Biochemist: The target is the Activator of Hsp90 ATPase homologue 1/2-like C-terminal domain-containing protein from Aurantimonadaceae, possibly one domain of it: MTPEGSPDLNAEGALVLTRDVRRPREHVWRCLTQPECFKVWWRENLDFEPKLGGRFVEPWIDPSGRERTTRAEVTAFHPPEGFVMVWADEDWEFDTVVSVTLAPIDTGTRVTIEHQGWEKAAEPDRATYLLNHHAGWDRHLGNLAAFAEDLAHDDGSTSGDGDGR

The starting design is an 82-residue minibinder: RLSRTFLELMAMLIKAHAEEFQAFFDENGIDTDVPIEDAEEDDLVELLEDIQDSDAFKALLQYIAETHGGKSGFGFDPEYFL

Predicted structure:
Amino acid sequence: MTPEGSPDLNAEGALVLTRDVRRPREHVWRCLTQPECFKVWWRENLDFEPKLGGRFVEPWIDPSGRERTTRAEVTAFHPPEGFVMVWADEDWEFDTVVSVTLAPIDTGTRVTIEHQGWEKAAEPDRATYLLNHHAGWDRHLGNLAAFAEDLAHDDGSTSGDGDGR
Amino acid sequence: RLSRTFLELMAMLIKAHAEEFQAFFDENGIDTDVPIEDAEEDDLVELLEDIQDSDAFKALLQYIAETHGGKSGFGFDPEYFL
Repeated sequence: MTPEGSPDLNAEGALVLTRDVRRPREHVWRCLTQPECFKVWWRENLDFEPKLGGRFVEPWIDPSGRERTTRAEVTAFHPPEGFVMVWADEDWEFDTVVSVTLAPIDTGTRVTIEHQGWEKAAEPDRATYLLNHHAGWDRHLGNLAAFAEDLAHDDGSTSGDGDGR
Repeated sequence: RLSRTFLELMAMLIKAHAEEFQAFFDENGIDTDVPIEDAEEDDLVELLEDIQDSDAFKALLQYIAETHGGKSGFGFDPEYFL
């Protein structure tokens, strides 16, 4: 036994997920913060204002067909290093905190999501929220990485001499 | 294919809703040694690891997405994890 190996929860009960993206940090930052990017890899109907005090608004449809909204507000914003949002679904009587951090590494950029505040949720809802947000962040990080790595490294006849290097 | 942490979170969800998931397990032929409410979380995780390639596990993911996915802002898509 000793399955202590690799929890995606830290000691304070926060979800912590990472993904290494094989692109420079400025490139990954653009993918996170430009609408022509995040509307593709996240969702077309995401409204995100990447600035201090900016809104993050995602409408979604639950399994019963009811329209729901997730809202967040940017409370720290440090390009190209990361940002922090206060985050809640419309029906929550509590809020949570999402931290997005980009660190340069030898092979590209390590993106880290830390999502904390789940202790404010009552059981059994906490277990549901944790599972769904782990699944959601894992999917979005995978989609971000695929998008960023697939995005053209040299798209352009508009660059003066970029292909000469 | 799923990470151990994800399976641990599934086990937490299953235990948090033990009566509901007991009915699901019984109906879908997922056998535990003891009732879910009495099972150790680690034993549930190992069960989930053992069945994750099965049709029963796919049904479990689908059930969770349909019945528990509406309590968060994220679209839980079981096809992503298959």

Where does it sit?

Structural biologist: Its first helix lies against the target's helical stretch from P124 to A135, while a loop sets binder F74 among target W42, W87, W137 and H140. All structures and outcomes here are computed, not measured.

Biochemist: Could the first round, H17E/K71A, cost the binder some grip?

Structural biologist: No, the predicted grip stays about as before. Binder position 17 still meets target P124, and position 71 trades target T128 and Y129 for N132 and H133. Only improvements carry forward, so the start remains the running best.

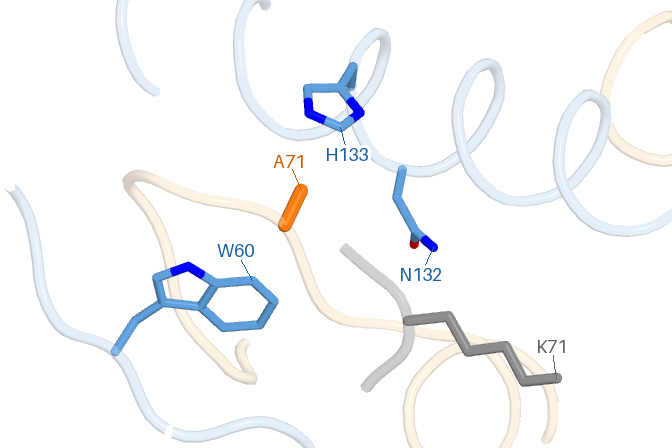
K71A near target W60, N132 and H133, old binder overlaid on the new pose, with the old side chain gray, the new orange and target residues blue. Each close-up shows one of several predicted models, with close polar atoms joined by dashes; the text follows the consensus of the predictions, so the two can differ.

Biochemist: Will the target be bound less tightly after G70A?

Structural biologist: No, about equally tightly in the prediction. Glycine grazes target W60, D62 and P63; alanine rests against P63 without evident benefit.

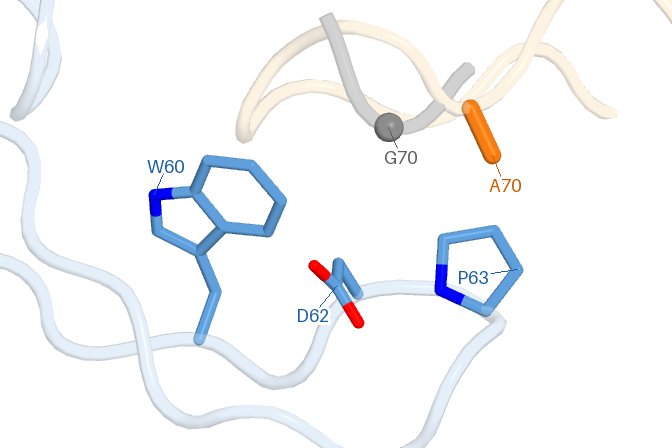
G70A beside target W60, D62 and P63.

Biochemist: Say whether E8L/F81Y raises binding.

Structural biologist: It does, as modelled, and becomes the running best. Binder Y81 keeps phenylalanine's contact with target A135 and adds hydrogen bonds to that residue's backbone and to target D138. Binder position 8 has no stable contact either way, so the new hydroxyl is a plausible cause, though neither change is tested alone.

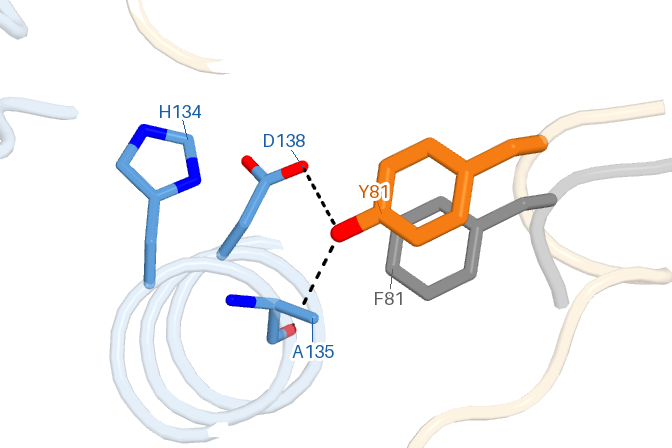
F81Y beside target H134, A135 and D138.

Biochemist: Characterise the effect of G70N on binding.

Structural biologist: Neutral: predicted binding is essentially unaltered. Asparagine leans on target W60, which glycine only brushes, while binder Y81 loses its hydrogen bond to target A135.

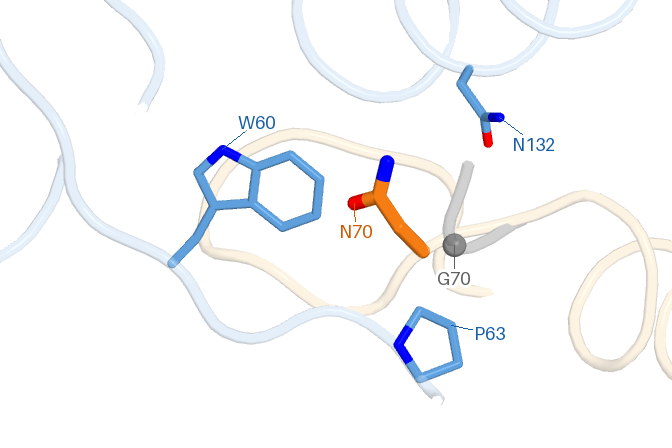
G70N near target W60, P63 and N132.

Biochemist: Is F76N better, worse or the same as the running best?

Structural biologist: Far worse, by prediction. Phenylalanine lies against target A135, whereas asparagine finds no lasting partner. The binder shifts, and its F74 loses target H133 and W137. The hydrophobic ring probably braces the loop in a way a small polar amide cannot.

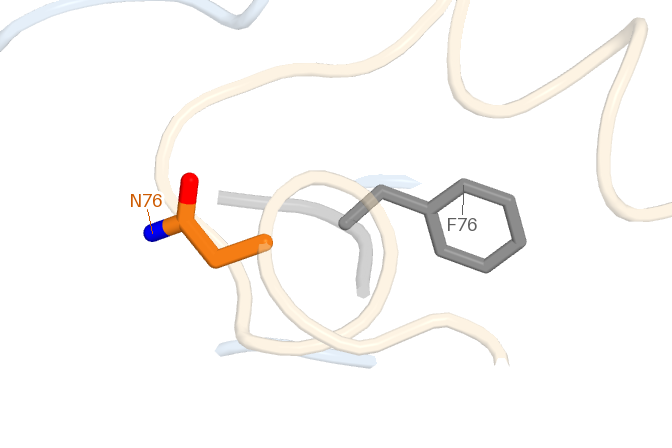
F76N, old binder overlaid on the new pose, with no target residue near enough to draw.

Biochemist: Any binding benefit from L9M/M12A/H17E/Y80W?

Structural biologist: None. It's a large predicted liability. Binder position 9 exchanges target L130 for target L9, which the shortened position 12 no longer reaches. Binder E17 keeps target P124, and W80 adds target A135. Disturbed hydrophobic packing along the helix may be responsible, but no change is isolated.

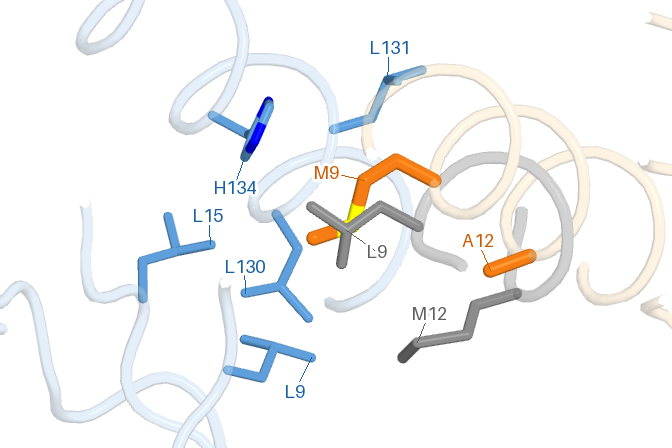
L9M/M12A among target L9, L130, L131 and H134.

Biochemist: Could M12V/G69K/F74Y/D77E cost the binder some grip?

Structural biologist: Yes, the modelled grip loosens greatly. Binder position 12 moves from target L9 to A127, and K69 meets target P63. Binder Y74 keeps most of phenylalanine's neighbours but loses target W137, while E77 preserves the salt bridge to target R139. These contacts single out no culprit.

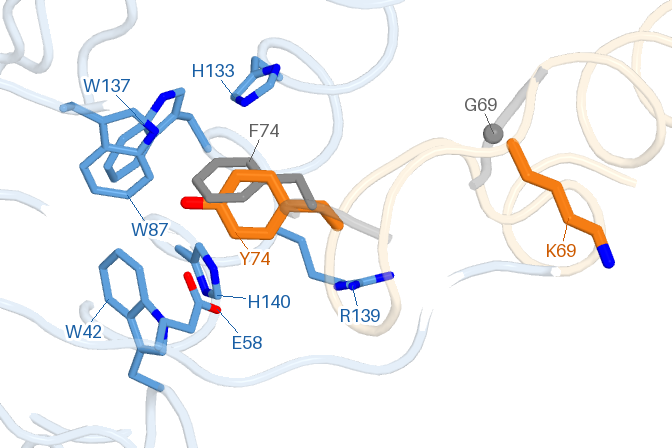
F74Y/G69K with target W42, W87, H133, W137 and H140.

Biochemist: Will the target be bound less tightly after M12W/G73F/G75E/D77Y?

Structural biologist: No, predicted binding is about equal, although the binder repositions. Its W12 adds target L130, perhaps offsetting the loss of position 73's backbone hydrogen bond to target D89 and position 77's salt bridge to target R139.

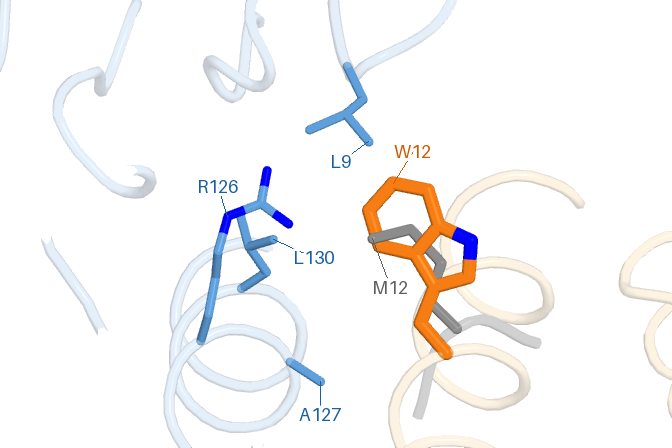
M12W near target L9, R126, A127 and L130.

Biochemist: Say whether T5K/F6Y/H17W/F74Y raises binding.

Structural biologist: It doesn't; computed binding is flat. Binder K5 gives up target P7 and D8, Y6 adds target A135, and W17 hydrogen-bonds to target T128. Binder Y74 loses several aromatic neighbours but hydrogen-bonds to target E58. Gains and losses may cancel.

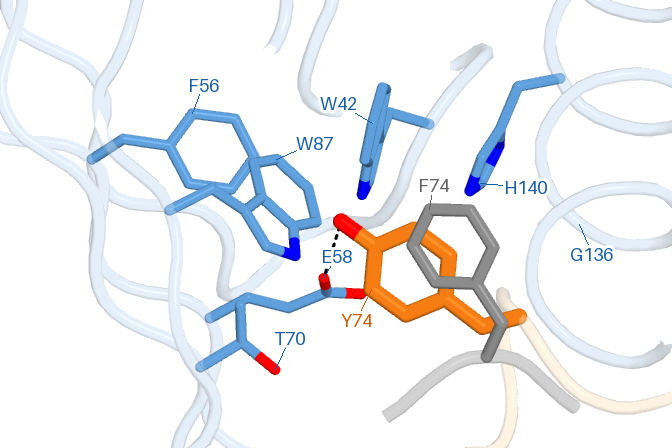
F74Y among target W42, E58, W87 and H140.

Biochemist: Characterise the effect of F6T.

Structural biologist: Favourable: predicted binding improves greatly, giving a new running best. Phenylalanine presses against target L131 and H134, yet threonine only skims them, so its own contacts don't explain the gain. Elsewhere, binder T5 reaches target H134, and the backbones of binder G70 and S72 hydrogen-bond to target N132 and R43, though binder Y81 loses target A135. Removing bulk may let the binder settle differently.

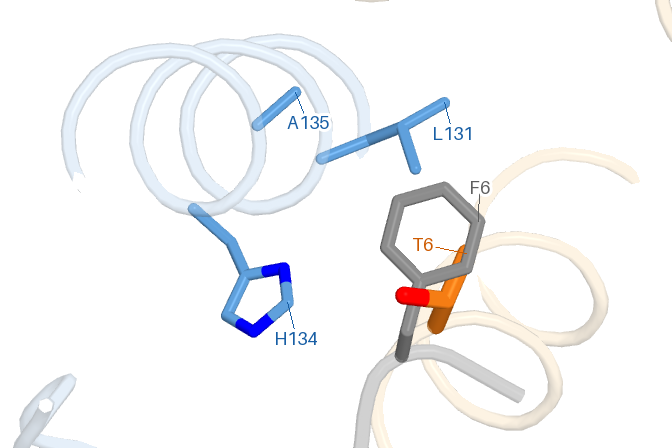
F6T beside target L131, H134 and A135.

Biochemist: Is I64S/F74L better, worse or the same as the running best?

Structural biologist: Far worse in the prediction. Leucine gains target W87 but loses W42, H133 and W137, and the two new backbone hydrogen bonds disappear. Serine drops isoleucine's glancing contact with target L131 and might also unsettle the binder's fourth helix. Either change could be responsible.

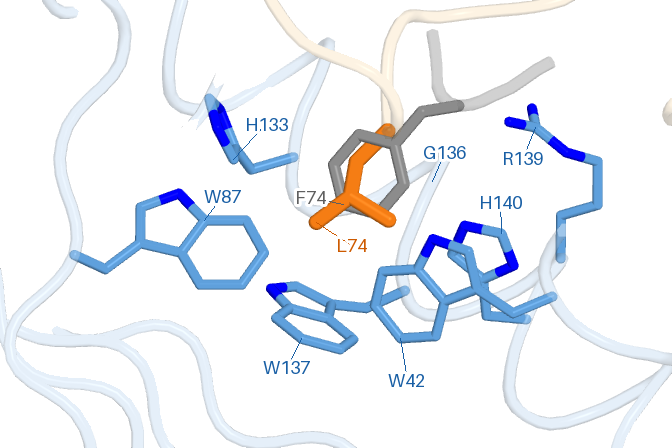
F74L among target W42, W87, H133, W137 and H140.

Biochemist: Any binding benefit from R4A/E41P/K58L/F74R?

Structural biologist: No predicted benefit, no harm. Binder R74 exchanges phenylalanine's contacts for salt bridges to target E58 and D89, a hydrogen bond to target T70 and contact with target W60, which may compensate. Binder P41 loses target M1; the other two positions stay unengaged.

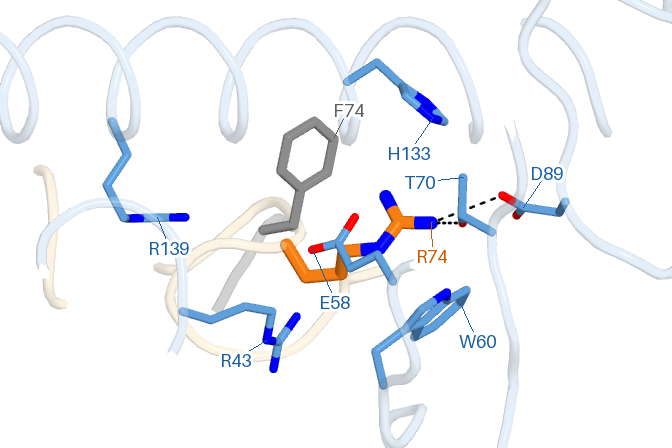
F74R near target E58, W60, T70 and D89.

Biochemist: Could D42M/G70E/S72M/F74L cost the binder some grip?

Structural biologist: No, the expected grip stays much as before. Binder L74 leaves the aromatic pocket, M72 loses the backbone bond to target R43, and M42 remains peripheral. Binder E70 gains target W60 and Y129, despite the like charge of target D89 nearby. Losing binder F74 is thus not always costly.

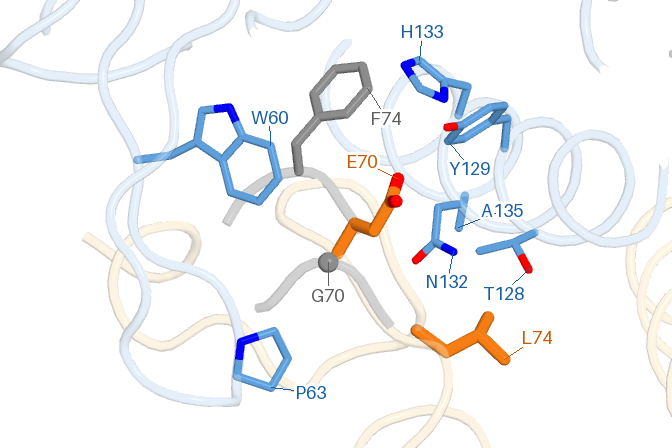
F74L/G70E with target W60, Y129, N132 and A135, old binder overlaid on the new pose.

Biochemist: Will the target be bound less tightly after G70I?

Structural biologist: No, about equally tightly, as modelled. Isoleucine retains glycine's backbone hydrogen bond to target N132 and nestles against target W60, but extra contact here again brings no advantage.

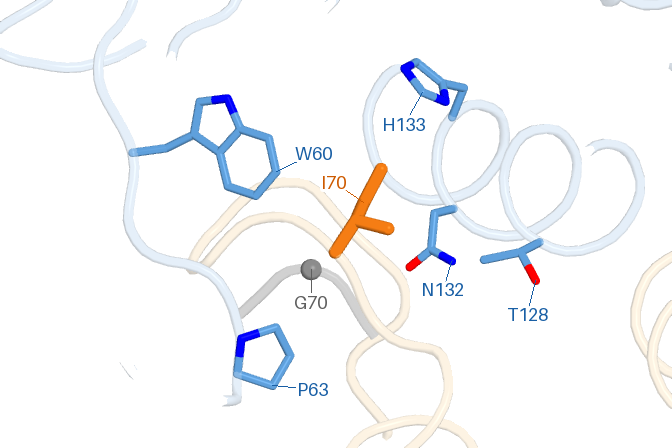
G70I beside target W60, P63 and N132.

Biochemist: Say whether L2A/R4E/V45A/K71R raises binding.

Structural biologist: It does in the prediction, and all four changes carry forward. Lysine merely brushes target I61, whereas arginine forms a salt bridge with target E58, lies against target W60 and hydrogen-bonds to target T70. Its flat, charged end suits an acid beside an aromatic ring. The other three positions make little or no contact, so arginine is the likeliest contributor, though it isn't tested alone.

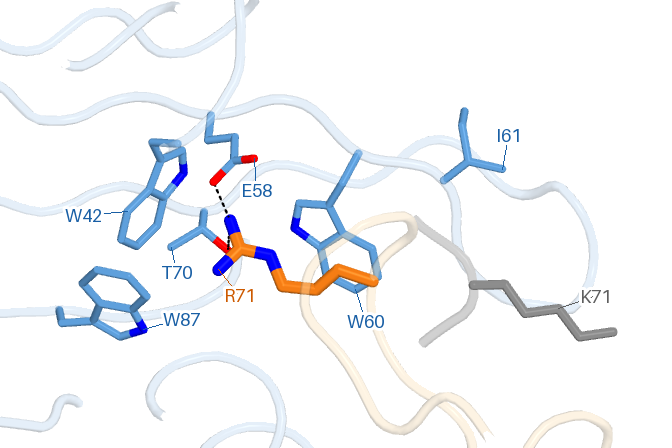
K71R among target E58, W60, I61 and T70, old binder overlaid on the new pose.

Biochemist: Characterise the effect of A16G.

Structural biologist: Neutral: computed binding hardly moves. Without the methyl group, contact with target P124 fades. Binder M12 loses target L9 and binder L13 loses target A127, while binder M10 gains target L131.

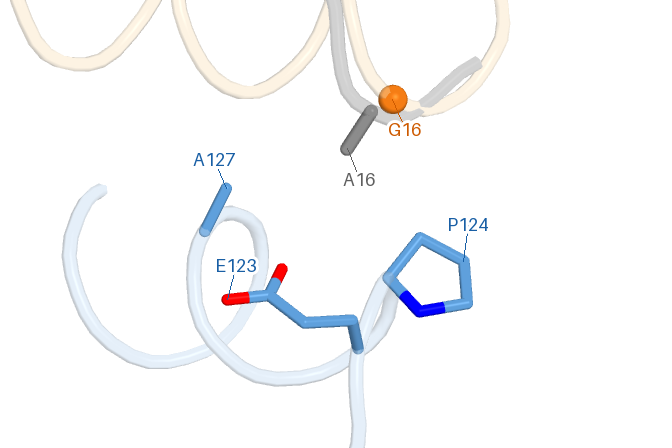
A16G near target E123, P124 and A127.

Biochemist: Is H17Y/Y80W better, worse or the same as the running best?

Structural biologist: About the same, by prediction. The new rings keep their predecessors' contacts with target P124 and R139, respectively. Binder W80 adds a hydrogen bond to target D138, with no apparent payoff.

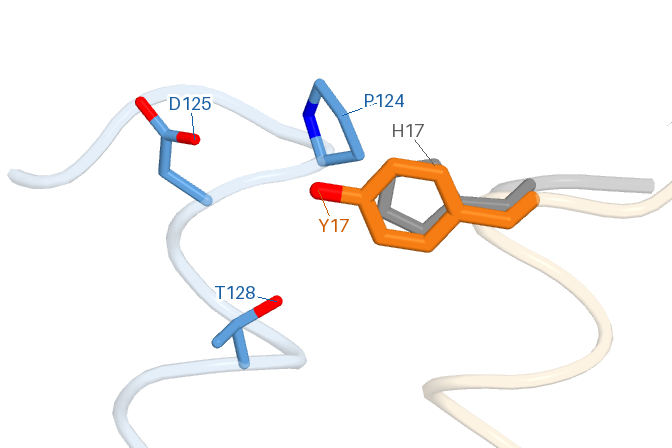
H17Y beside target P124, D125 and T128.

Biochemist: Which design is best overall?

Structural biologist: The one carrying L2A/R4E/F6T/E8L/V45A/K71R/F81Y, predicted to bind far better than the start: RASETTLLLMAMLIKAHAEEFQAFFDENGIDTDVPIEDAEEDDLAELLEDIQDSDAFKALLQYIAETHGGRSGFGFDPEYYL

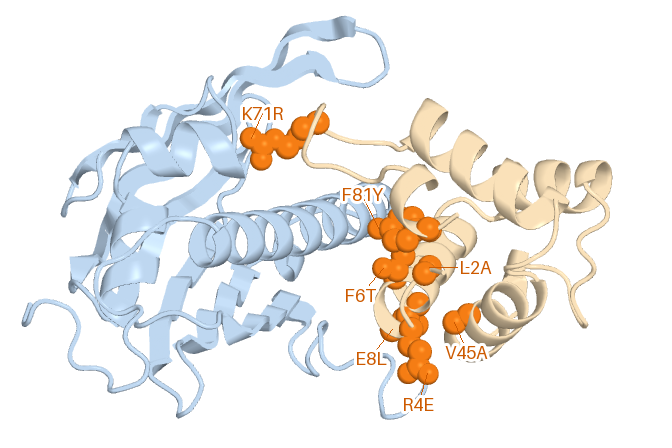
The final complex, target pale blue and binder pale orange, with side chains that differ from the start as orange spheres.

Biochemist: What does this target want from a binder?

Structural biologist: The predictions favour a hydrophobic helix face, with binder L9, M12 and L13 covering target L9, A127, L130 and L131, and small threonine over phenylalanine at binder position 6. In the loop, they favour keeping binder F76, which ends up against target L131, alongside backbone hydrogen bonds to target R43, N132 and R139. Binder R71, facing target E58 and W60, and Y81 both belong to improving rounds, though each shares the credit.

Binder F74 fills the target's aromatic pocket and is the safest choice there: replacements appear in both neutral and much worse rounds, always with other changes. Avoid asparagine at binder position 76, and be wary of the combinations that put alanine or valine at 12 or serine at 64. Enlarging binder position 70 adds contact but no predicted binding.